# Fitting a helical minibinder to NADH dehydrogenase 1 beta subcomplex subunit 7

How can a binder cover a surface where greasy and charged groups sit side by side? This site on the eukaryotic NADH dehydrogenase [ubiquinone] 1 beta subcomplex subunit 7 mixes tyrosines and leucines with arginines and acidic residues, across both helices and loops. Nonpolar groups benefit from burial, while charges need water or a partner.

Target sequence: MGGGSKVAEPKMQCTDEEMAQNRIPLDYRDFCAHKLIPLNNCRRKNLYLPFRCEDERHDYEKCQYDQYMRRVNEMKAILKEERKMARKAREEAEALQG

Starting minibinder, 82 residues: NKIEELKELLKKYEDAIKELRESIIELHEEILELIDEGDDGEEARIKAFQQIKMAKYDIEFLSKDVDEILEKIEELEEEEDE

In silico complex, binder last:
């Protein structure tokens, strides 16, 4: 167990094999990759027409938005704690010098 | 005519890729317009960035299909080479 500043990542909801079978690019293999599988299936049925599969696209985009906001909020908490620790360390150093 | 059918399909894929690239340009312009709004524009900027990410995903996936169609066309043209 490292120090308490690590950002926890959610558990993947699909396997490496499922992602490879569905030709999901490496850059897109994150926690939300399981939402791309239904989207890919829908787009193949509709020959990649731009105005189809809106529900599946929305599900993926919502997952990505929720994950972005989770990471932002966790980073804000980490930075707040680092500022607290830096302040305490400065105060302790000043007390020893003084 | 099999080759002709594949060329027609290829044209549809290329048109879709072109439309997606144009959409990415428009979304980048939207993000630039939203920079001046600071925190008030944050949600809109996030949505535009996610739409760009989705458009890039679609282009990459369609491009793989384009490559497969081109390969099939080449195979069929070699079979007609007499």
């Amino acid at each position: 167990m490292g120090g308490g500043s690590k950002v926890a990542e959610p558990k993947m909801q699909c396997t490496d094999e499922e992602m490879a079978q569905n030709r999901i690019p490496l850059d897109y293999r994150d926690f939300c990759a399981h939402k791309l599988i239904p989207l890919n299936n829908c787009r193949r049925k509709n020959l990649y027409l731009p105005f189809r599969c809106e529900d599946e696209r929305h599900d993926y985009e919502k997952c990505q938005y929720d994950q972005y906001m989770r990471r932002v909020n966790e980073m804000k908490a980490i930075l707040k704690e680092e500022r607290k620790m830096a302040r305490k360390a400065r105060e302790e150093a000043e007390a020893l010098q003084g | 005519n099999k080759i002709e059918e594949l060329k027609e399909l290829l044209k549809k894929y290329e048109d879709a890729i072109k439309e997606l690239r144009e959409s990415i340009i428009e979304l980048h312009e939207e993000i630039l317009e939203l920079i001046d709004e600071g925190d008030d524009g944050e949600e809109a900027r996030i949505k535009a960035f996610q739409q760009i990410k989705m458009a890039k995903y679609d282009i990459e996936f369609l491009s793989k299909d384009v490559d497969e169609i081109l390969e099939k066309i080449e195979e069929l043209e070699e079979e007609e080479d007499e």

Each step makes one or two swaps in the best design so far and is judged against it. All structures are predicted, and each outcome reflects a comparison of modelled interfaces rather than a measurement.

## 1. What does E43I/K53M do?

The pair underperforms the starting design in silico and is dropped. On binder helix 2, Glu43 grazes target Tyr65, while Lys53 lies against target Tyr28 and forms a salt bridge with Asp30. Methionine cannot make that bridge, which may matter, but the variant has no reliable placement and neither swap is tested alone.

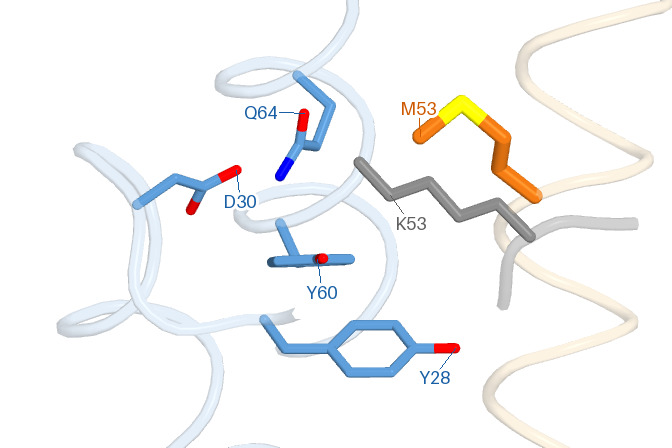
K53M near target Tyr28 and Asp30, with the old side chain gray, the new one orange and target residues blue. Dashes in these pictures mark polar contacts in a single prediction; the text counts only contacts that most of the models share.

## 2. How does Q50L/Y57H fare?

It underperforms in silico and is set aside. Binder Gln50 rests against target Gln64 and Tyr65. Binder Tyr57 touches target Pro25, Tyr28, Leu36 and Asn40, hydrogen bonding to Asn40 and making a backbone hydrogen bond with Tyr28. A smaller histidine may fill this space poorly, though the new geometry is uncertain and two residues change.

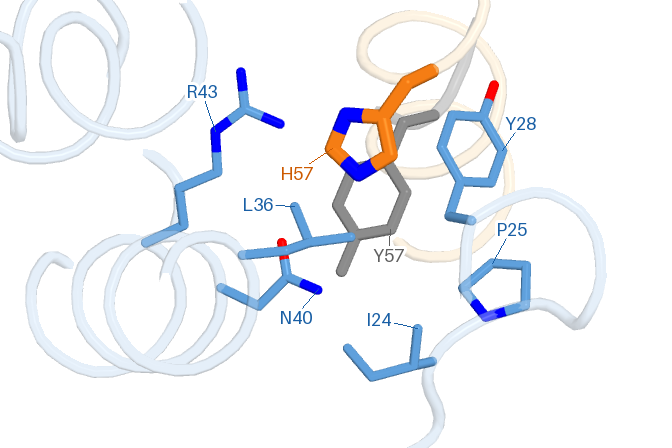
Y57H among target Pro25, Tyr28, Leu36 and Asn40.

## 3. What follows from K53R?

The two designs perform about equally in silico, so Lys53 stays. Arginine keeps the contacts with target Tyr28 and trades the Asp30 salt bridge for hydrogen bonds to Tyr60 and the Asp27 backbone. Elsewhere, binder Leu9 gains target Leu47, and binder Met54 loses target Arg57. These exchanges may cancel out.

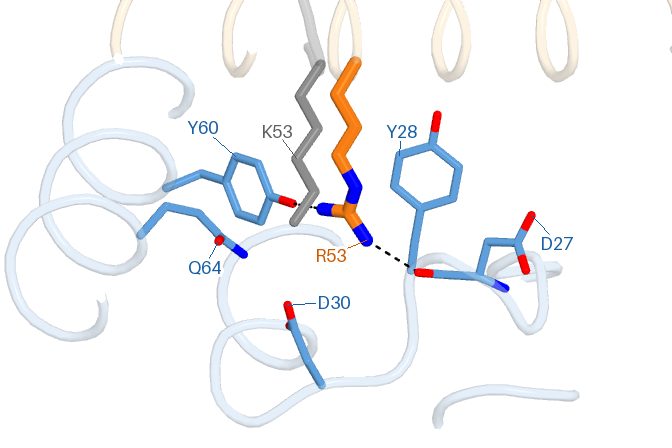
K53R beside target Asp27, Tyr28, Asp30 and Tyr60.

## 4. What happens with E43I/F61D?

In silico, this variant underperforms, and neither swap is kept. Binder Glu43 only brushes target Tyr65, but Phe61 nestles among target Arg23, Asn40, Arg44 and Tyr48. Aspartate might suit the arginines, yet it gives up a broad ring. That loss is a plausible cause, although the new arrangement is unresolved and E43I could contribute.

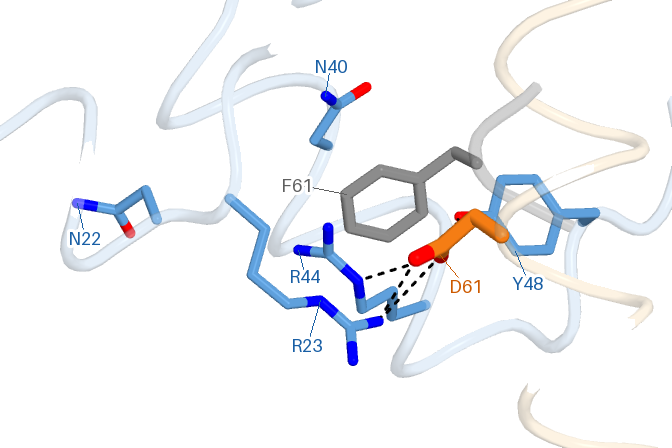
F61D with target Arg23, Asn40, Arg44 and Tyr48.

## 5. Does Q51G make a difference?

The result is about level in silico, and Gln51 remains. This helix 2 glutamine has only a glancing contact with target Glu61, and glycine makes no consistent contact, so there seems little to lose.

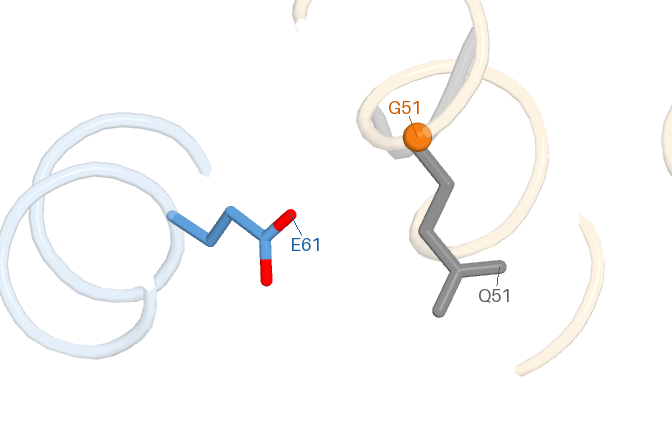
Q51G opposite target Glu61.

## 6. How does I46G/F61Y compare?

The double swap underperforms in silico and is discarded. Glycine removes the binder side chain that leans on target Tyr65 and Tyr68, and can loosen a helix. Tyrosine adds a hydroxyl to the closely surrounded ring of binder Phe61. Either could be responsible, and the modelled complex is too uncertain to separate them.

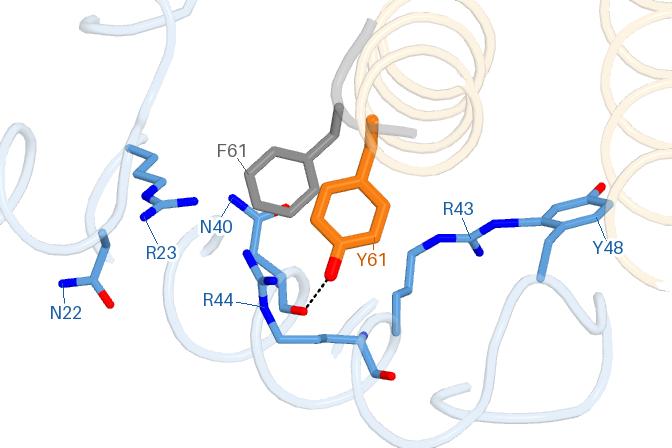
F61Y amid target Arg23, Asn40, Arg43, Arg44 and Tyr48.

## 7. What is the effect of K12R?

K12R outperforms the starting design in silico and is carried forward. Lys12, on binder helix 1, has no lasting contact with the target. Arginine hydrogen bonds to the backbone of target Leu47 and Tyr48 and lies against Leu49. Its broad guanidinium group offers several hydrogen bond donors, which probably suits this loop's carbonyls.

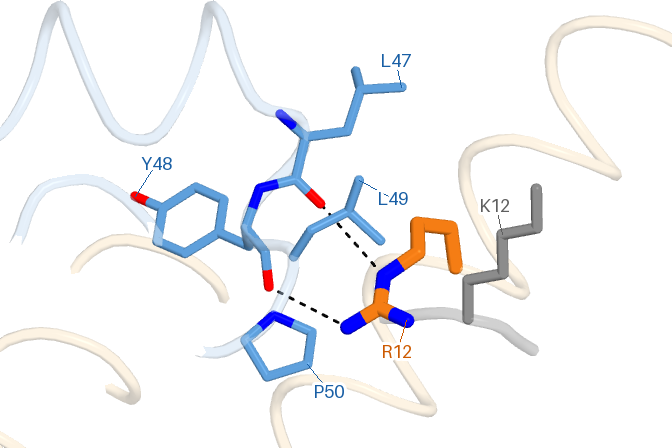
K12R alongside target Leu47, Tyr48 and Leu49.

## 8. What comes of D58G?

It underperforms the best design so far by a wide margin in silico, so Asp58 stays. This helix 2 residue sits against target Arg43 and forms a salt bridge with it. With glycine, the binder cannot be placed reliably, perhaps because it loses both the charge pair and some helix stability.

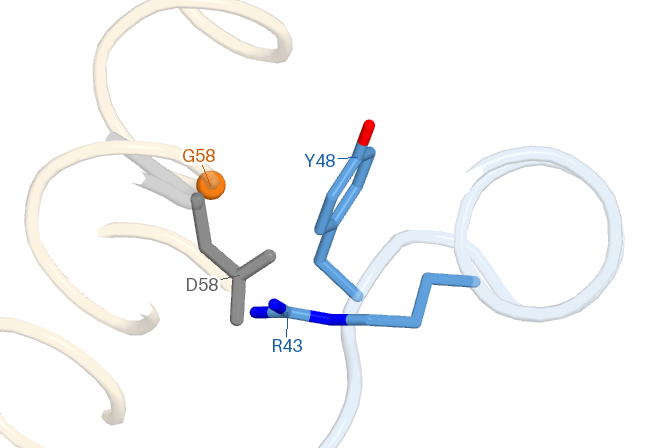
D58G near target Arg43 and Tyr48.

## 9. Where does K56V/K64E land?

It roughly ties in silico and is not adopted. Binder position 56 skims target Tyr28 with either residue. Binder Lys64 touches target Arg23 and makes a backbone hydrogen bond with it, whereas glutamate forms a salt bridge there. One way of engaging the arginine appears to substitute for another.

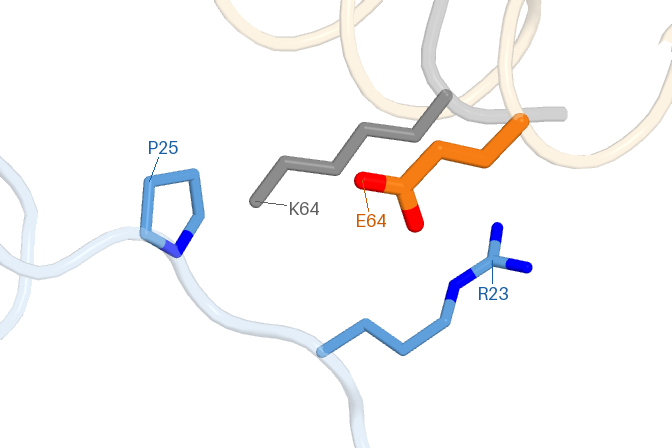
K64E beside target Arg23 and Pro25.

## 10. What does K56D/Y57Q bring?

This combination underperforms in silico and is left behind. Binder Lys56 hardly reaches target Tyr28, whereas Tyr57 spans the patch from target Pro25 to Asn40. Glutamine can hydrogen bond but lacks a ring. No dependable arrangement emerges, though steps 2 and 10 both suggest that tyrosine matters, without isolating it.

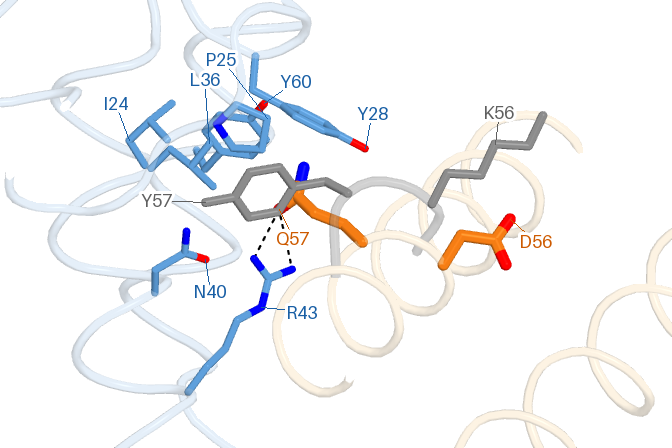
K56D/Y57Q with target Pro25, Tyr28, Leu36 and Asn40.

## 11. How does the design respond to M54W?

Tryptophan underperforms heavily in silico, and methionine is retained. Binder Met54 tucks against target Leu39 and Tyr60. A rigid double ring is probably too bulky for a space that suits a flexible chain, although the prediction settles on no clear complex.

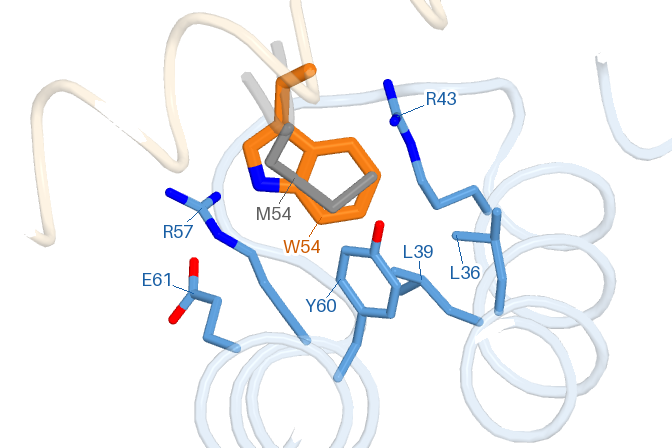
M54W among target Leu39, Arg57 and Tyr60.

## 12. What results from Q50L/E60I?

Together these swaps outperform the best design so far in silico, and both are kept. Binder Leu50 touches target Gln64 and Tyr65, where glutamine at this stage touches only Tyr65. Binder Ile60 meets target Pro25, as glutamate does, and binder Phe61 trades target Arg44 for Pro25. Nonpolar side chains plausibly suit the tyrosine and proline rings, but neither swap can be credited alone.

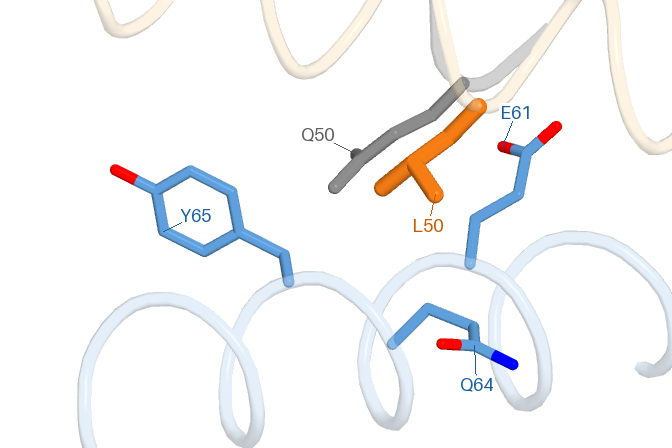
Q50L facing target Glu61, Gln64 and Tyr65.

## 13. How does K53A/M54P turn out?

In silico it underperforms severely, so both swaps are dropped. Alanine shortens the binder side chain lying on target Tyr28. Proline replaces the methionine that contacts target Leu39, Arg57 and Tyr60, and tends to break helices. Distortion of helix 2 is a reasonable guess, but there is no trustworthy geometry to confirm it or apportion blame.

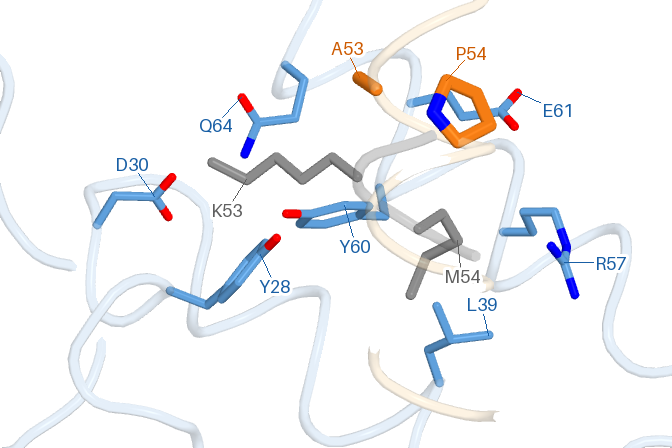
K53A/M54P near target Tyr28, Asp30, Leu39, Arg57 and Tyr60.

## 14. What changes with I46E?

Performance in silico is essentially unchanged, and Ile46 stays. Glutamate keeps the contact with target Tyr68 but loses Tyr65. Binder Leu50 shifts from target Tyr65 to Glu61, and binder Met54 loses target Leu39. New hydrogen bonds from binder Gln51 to target Arg57 and Glu61 may offset the lost packing.

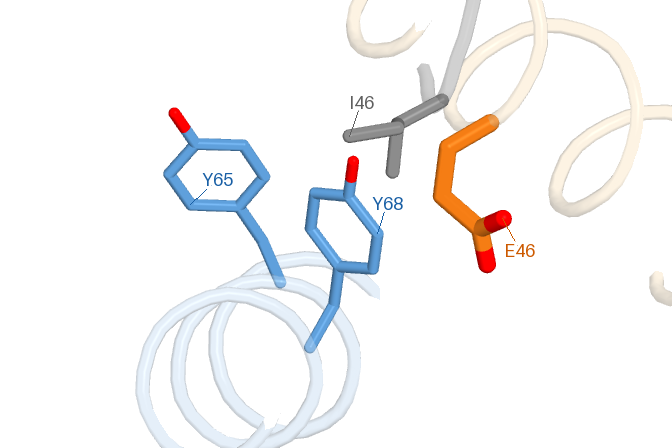
I46E beside target Tyr65 and Tyr68.

## 15. How does Y13M perform?

Methionine outperforms tyrosine in silico and joins the design. On binder helix 1, Tyr13 touches target Leu47 and Tyr48, while Met13 touches only Tyr48. However, binder Leu9 now reaches Tyr48 too, and binder Phe61 exchanges target Arg23 and Pro25 for Arg43 and Arg44. The slimmer side chain may let its neighbours settle more favorably.

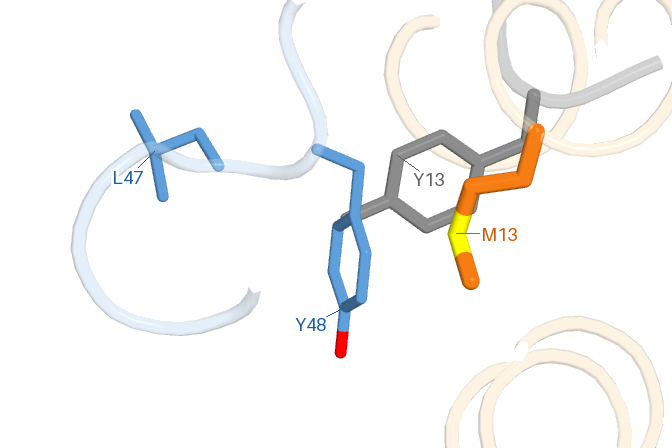
Y13M next to target Leu47 and Tyr48.

## 16. What does E68D do?

The swap outperforms the best design so far in silico and is kept. Both acids form a salt bridge from binder helix 2 to target Arg23. Aspartate is one methylene shorter, but the contacts do not explain the gain.

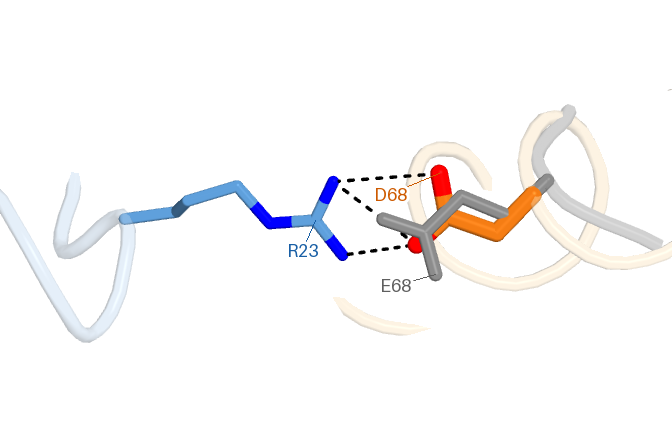
E68D with target Arg23.

## The resulting design

The overall best carries K12R/Y13M/Q50L/E60I/E68D. It far outperforms the start in silico, and its interface is predicted with confidence.

Final sequence: NKIEELKELLKRMEDAIKELRESIIELHEEILELIDEGDDGEEARIKAFLQIKMAKYDIIFLSKDVDDILEKIEELEEEEDE

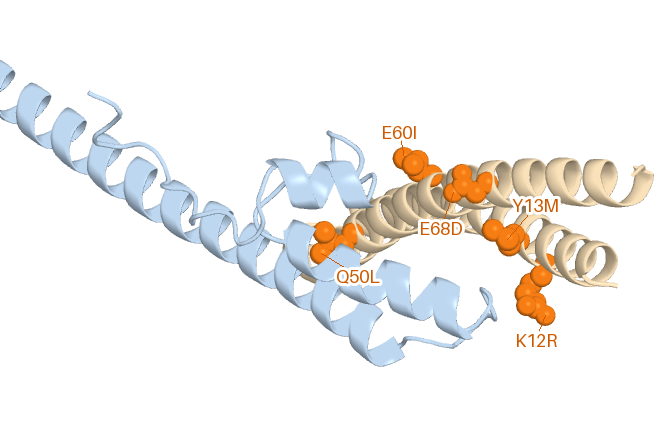
The whole final complex, with the target pale blue, the binder pale orange and side chains that differ from the start as orange spheres.

## What this target wants from a binder

The predictions favor a largely nonpolar core on binder helix 2. Flexible Met54 fits against target Leu39 and Tyr60, Tyr57 packs and hydrogen bonds around target Tyr28 and Asn40, and Phe61 presents a ring to target Arg44 and Tyr48. Binder Leu50 and Ile60, favored as a pair, cover target Tyr65 and Pro25.

Around this core, the modelled interface matches charges. Binder Asp58 pairs with target Arg43 and Arg57, binder Asp65 and Asp68 with target Arg23, and binder Lys53 with target Asp30, though arginine at 53 does about as well. On helix 1, the predictions favor Arg12 for bonding to the target loop's backbone and Met13 for packing beside target Tyr48.

Binder positions 46, 51, 56 and 64 each tolerate some change without a predicted gain. The clearest things to avoid are tryptophan at 54 and glycine at 58. Proline at 54, a nonpolar residue at 53 and replacements for Tyr57 or Phe61 also look unfavorable, though that evidence comes only from paired swaps.